Mutating a minibinder against a Papaver BAR domain-containing protein

The target was a BAR domain-containing protein from Papaver.

Target sequence: MESKTKALKSASENLRNLANECEKEVEPEKRQLKDAVQKGNTRQIEKHTKNLVQIRHEAVNYRQIANRIDSMVDYFDNEPEHSAVLNSIPAIVESINSSVATGNPKKMVKAMNKIEKHYFDKEVVAKFKSSSATESTPTFMSEDEKPHNWFDIFKVQNLIYLG

Starting binder sequence: SLVERLLASPGPPSREQLKAAYRSLYIQLKAAGSVEEVGKVLMQAHRVRKKFRQGQSDDEPDAVDELAALADEVEAAEAQ

Structure prediction before any mutation:
Amino acid sequence: MESKTKALKSASENLRNLANECEKEVEPEKRQLKDAVQKGNTRQIEKHTKNLVQIRHEAVNYRQIANRIDSMVDYFDNEPEHSAVLNSIPAIVESINSSVATGNPKKMVKAMNKIEKHYFDKEVVAKFKSSSATESTPTFMSEDEKPHNWFDIFKVQNLIYLG
Amino acid sequence: SLVERLLASPGPPSREQLKAAYRSLYIQLKAAGSVEEVGKVLMQAHRVRKKFRQGQSDDEPDAVDELAALADEVEAAEAQ
């Protein structure tokens, strides 16, 4: 039992490590954006702004998935009647890892939704999703940075969900 | 390996190199026997994506969709 939940815990930790790697990418990108602004290079301003938005969304997505996995672990630790689902943990972990390897947020969220729907009751799934809602808002766009154009907030939201 | 060569190279990978790298990483992922191997593979995949993105002038959905489709291809081949 502990070794099977260990695989889920490890998947969560791998995702948090990826989120941390994204955070390390922010400062170099900000420096390039600042340089592009000083030079008036509109093409580079758009490029680096788009990259910062994507870095932010990758990090948030990794952490949200990690939170949902942690909630699955808590569920397994507290529910003695879930032994049949425990045998499915290797398949669950493989599905998560395969989706993460694509880097496509839509594919990762879709994989999590399928796993939750297939193996858990609606009430339990609601608990997993509320855990991901505790993810803090990214703040990599500081007051020193003046977003040239967020591509309209509506378009940015569509890029996040469409991939 | 191909992935290590791509990451060490100063230039951006081509679309063909990107696809080959992801196929190699998916195979390694399915064969991984430890948490550490999985974590390394996922980090390499992330870094290959970053290197490809740094070489692109824009963020095309086709590249991201193509990588997702490649994952589906690898999964389908394993199901035979």

All structures and binding effects described here were computed, not measured.

The first variant changed the binder's G to N at position 39 and D to S at position 59. G39 had grazed target N14, while D59 had no steady partner. The variant was predicted to bind more loosely than the starting design, which remained the baseline. N39 packed against target N14, but binder R47 lost its salt bridge to target E21. Added bulk may have disturbed that helix's fit, though neither mutation was tested alone.

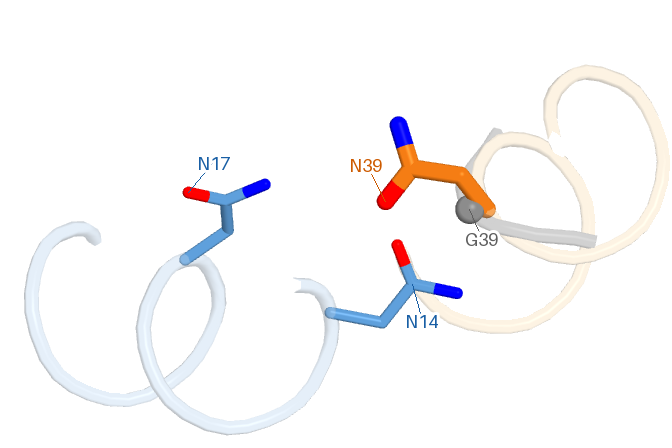
G to N at position 39 beside target N14 and N17, with the old side chain gray, the new one orange and target residues blue. Throughout, dashed lines are the polar contacts of just the one model drawn; a bond that most other predictions lack is treated as absent in the text.

The next variant combined V to E at position 35, A to F at 45, V to I at 64 and A to N at 71. The old residues had touched target S10, A101, N104 and T102, respectively, the middle two only lightly. Relative to the baseline, the set seemed to favor complex formation in the models, and it became the new baseline. E35 reached target A7 and hydrogen-bonded to N14 and N97. F45 packed on target A101, I64 on Q54 and N71 on T102. Larger side chains probably filled out the interface, but the credit could not be divided.

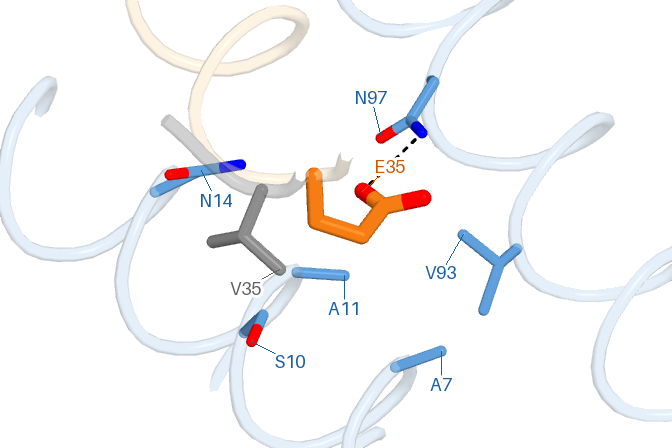
V to E at position 35, with target A7, S10, N14 and N97.

D to S at position 58 replaced a hydrogen-bond partner of target Q44. Carrying it, the binder was predicted to be no stronger or weaker than the baseline, which stood. S58 only brushed target R43, so the hydrogen bond was apparently dispensable.

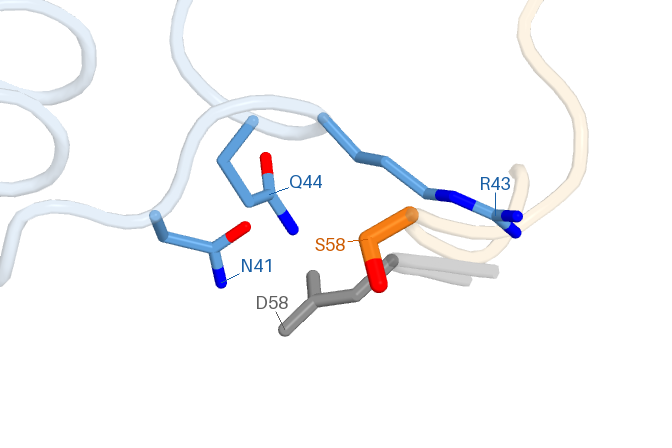
D to S at position 58, with target N41, R43 and Q44.

R to L at position 49 replaced a side chain that hydrogen-bonded to the backbone of target A101 and packed on G103. Calculations indicated that this disfavored complex formation, and it was dropped. L49 still met target G103, but leucine's side chain cannot donate a hydrogen bond, which likely explained the loss.

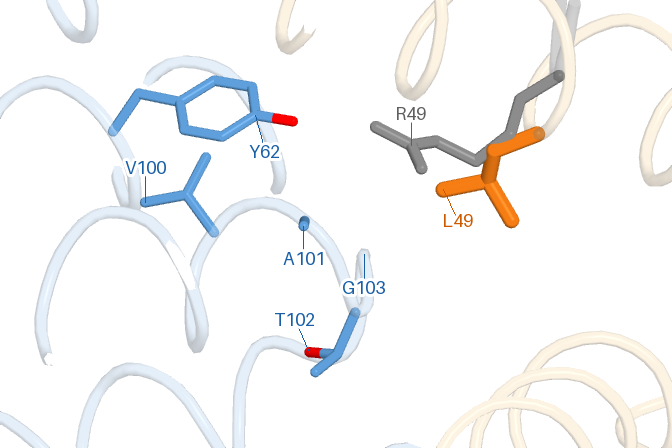
R to L at position 49, with target Y62, A101 and G103.

E to L at position 75 altered a salt-bridge partner of target K107. This variant was expected to bind about as tightly as the baseline and was not kept. L75 made only glancing contact with target T102. The bridge evidently added little, as is common for solvent-exposed charge pairs.

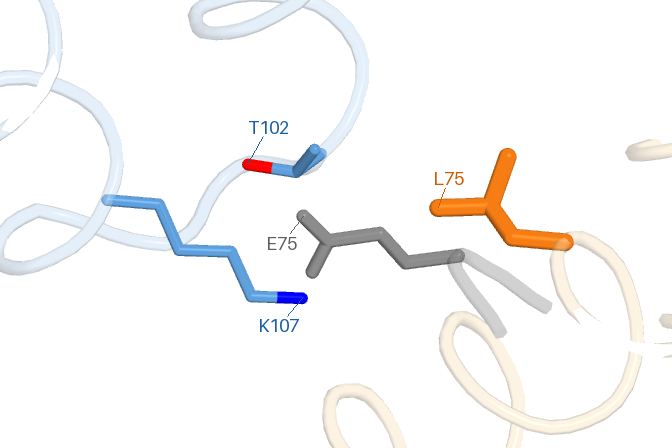
E to L at position 75, with target T102 and K107.

Another variant joined Y to W at position 26, R to L at 53, D to G at 62 and D to Q at 65. Y26 had packed on target A101 and R53 on target N51; D62 had paired with target K50, and D65 had no lasting contact. Predicted binding matched the baseline, which stayed. W26 added packing on target S98, while the other three had no steady partners. Gains and losses may have cancelled, or all been small.

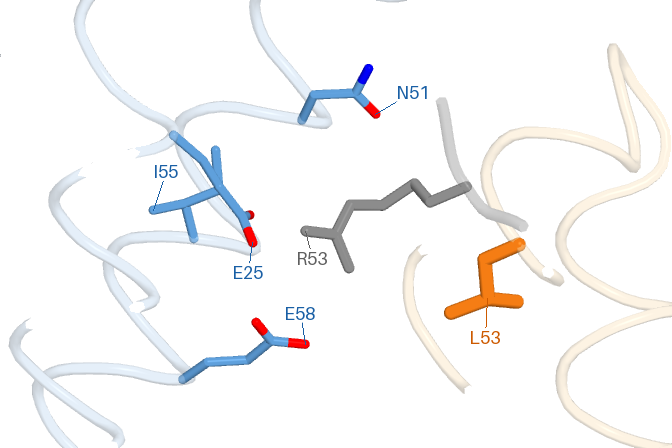
R to L at position 53, with target E25, N51, I55 and E58.

Next came F to Y at position 45, R to E at 49, K to V at 50 and I to S at 64. The old residues had contacted target A101, A101 and G103, E25, and Q54, respectively. Relative to the baseline, the set was computed to disfavor complex formation strongly and was discarded. No reliable bound arrangement emerged. Losing R49's hydrogen bond and placing an acid near target E58 were plausible causes, although any of the mutations could have contributed.

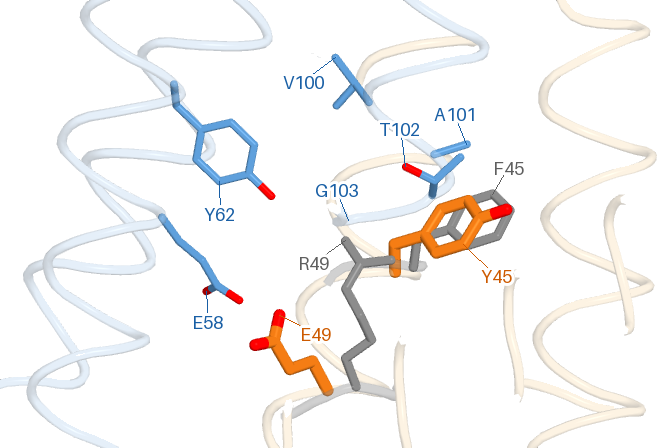
R to E at position 49 and F to Y at 45, overlaid on the earlier design's pose, with target E58, Y62 and A101.

M to Y at position 43 was paired with D to W at 62. M43 had nestled against target N17, L18 and E21, and D62 had bridged to target K50. Carrying both, the binder was predicted to be weaker, so the baseline held. Y43 touched only target E21, W62 found no partner, and binder R47 lost its salt bridge. Since D62 had been replaced earlier without net cost, a rigid ring fitting worse than flexible methionine was the likelier, though unproven, cause.

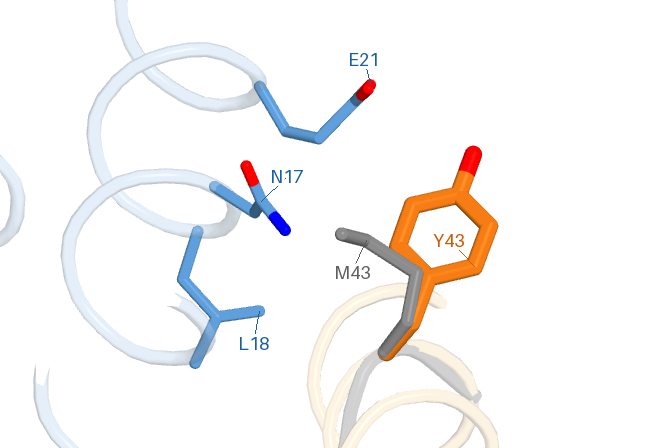
M to Y at position 43, with target N17, L18 and E21.

The following variant made V to I at position 38, K to R at 50, R to L at 53 and E to K at 75. The originals had contacted target N97, E25, N51 and K107, respectively. Calculations indicated a neutral effect on complex formation, and none was retained. I38 kept its packing, R50 formed salt bridges with target E25 and E58, and K75 hydrogen-bonded to target S98. These gains were perhaps offset as L53 made little contact, binder E35 lost its bond to target N97, and binder D58 approached the like-charged target E46.

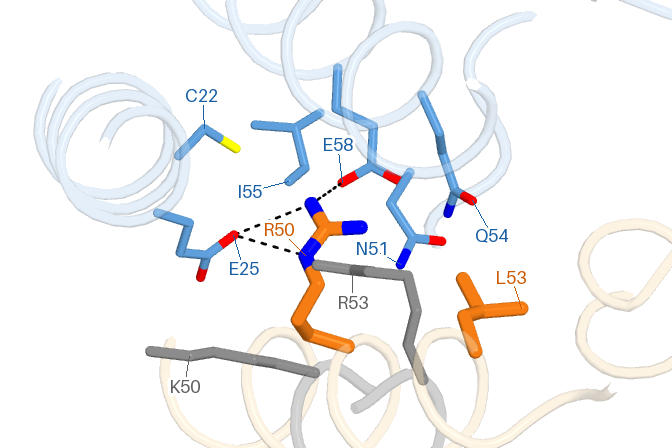
K to R at position 50 and R to L at 53, with target E25, N51, I55 and E58.

Q to H at position 54 changed a residue that skimmed target K47. The variant was modelled as binding about as tightly as the baseline and was set aside. H54 hydrogen-bonded to target E29 and, through the backbone, to K47. Such bonds may only have replaced bonds to water.

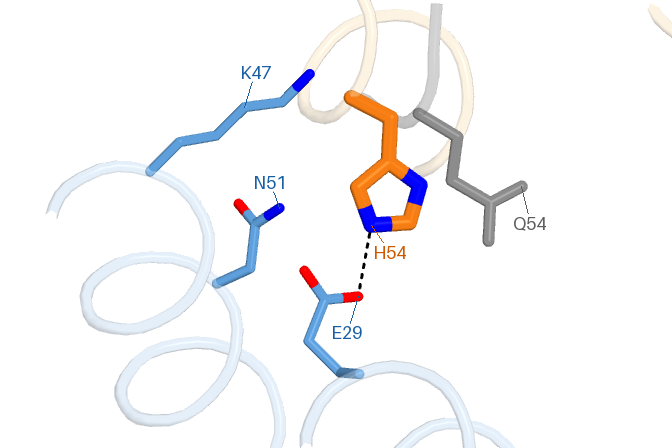
Q to H at position 54, with target E29, K47 and N51.

Y to H at position 26 came with L to Y at 29. Y26 had rested on target A101, and L29 had lightly touched target N97 and A101. Predicted binding was just like that of the baseline, which remained. H26 lost contact, while Y29 packed on target N97 and S98 and hydrogen-bonded to E94 and the S98 backbone. One ring seemingly compensated for the other.

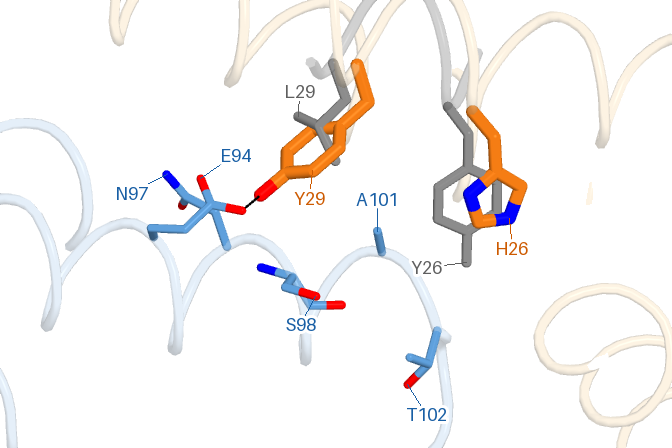
L to Y at position 29 and Y to H at 26, with target E94, N97, S98 and A101.

L to A at position 25 altered a residue with no steady target contact. Relative to the baseline, it was predicted to favor complex formation and was carried forward. A25 also made no contact, but binder Y22 now packed on target A101 and T102 and hydrogen-bonded to the S98 backbone. Removing bulk may have let this helix settle closer.

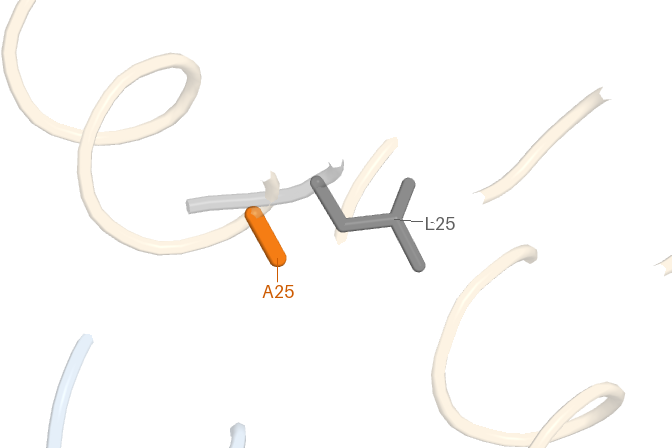
L to A at position 25, with no target residue close enough to draw.

Y to F at position 22, the ring lying on target S98, A101 and T102, was combined with E to Y at 60, which had grazed target K50. Carrying both, the binder was expected to be stronger, and it became the baseline. F22 kept the packing without the hydrogen bond, while Y60 only brushed target Q54 and E58. Binder R53, S57 and D58 gained contacts with target I55, N51 and K50, respectively. A subtle repositioning may have helped, but neither mutation was isolated.

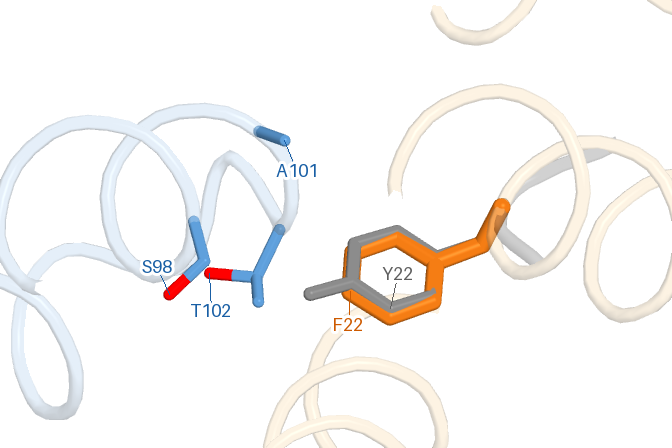
Y to F at position 22, with target S98, A101 and T102.

A to K at position 68 replaced a small residue packed against target N104 and K107. Calculations indicated that it strongly disfavored complex formation, and it was rejected. K68 held no steady contact, and binder F22 came away from target A101 and T102. A long, positive side chain beside target K107 probably forced the binder to shift.

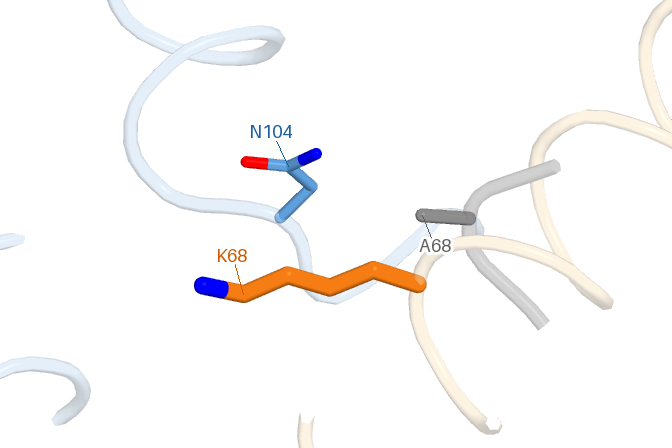
A to K at position 68 near target N104, with the old binder overlaid on the new pose.

A further variant combined Y to W at position 26, R to N at 53, D to N at 65 and L to M at 67. Y26 had packed on target S98, R53 had engaged target E25 and I55, D65 had hydrogen-bonded to target N104, and L67 had packed on target T102. The variant was predicted to bind much less tightly than the baseline and was dropped. W26 spread onto target A101 and T102, but the other three lost their partners, as did binder F22. Positions 26, 53 and 65 had tolerated changes earlier, so the cost may have reflected this baseline's newer contacts, crowding of F22, or the mutation at 67.

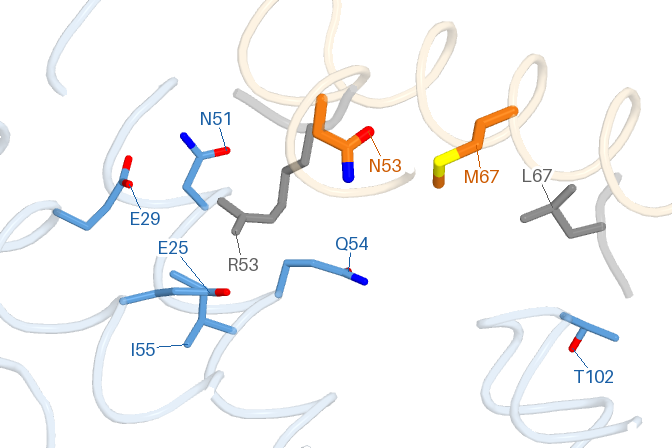
R to N at position 53 and L to M at 67, with target E25, I55 and T102.

The best design overall kept F22, A25, E35, F45, Y60, I64 and N71. It had a confidently modelled interface and was predicted to bind far better than the starting design.

Final binder sequence: SLVERLLASPGPPSREQLKAAFRSAYIQLKAAGSEEEVGKVLMQFHRVRKKFRQGQSDDYPDAIDELAALNDEVEAAEAQ

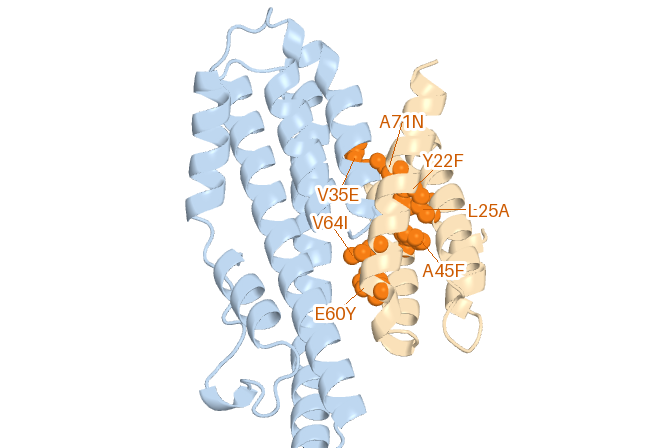
The final complex, with the target pale blue, the binder pale orange and side chains differing from the start as orange spheres.

For this target, the predictions favored nonpolar packing around its V100, A101 and T102, supplied by binder F22, L42, F45 and L67, with a small residue at binder position 25. They favored arginine at binder position 49, bonding to the target's A101 backbone, and alanine at 68, against target N104 and K107. The preferred design also laid flexible M43 on target L18 and faced target E21, E25 and E58 with H46, R47, K50 and R53.

The predictions argued against losing the hydrogen-bond donor at binder position 49, placing lysine at 68 and, less certainly, adding bulk at 39 or 43. Extra polar contacts at the margins, as at position 54, brought no computed gain by themselves.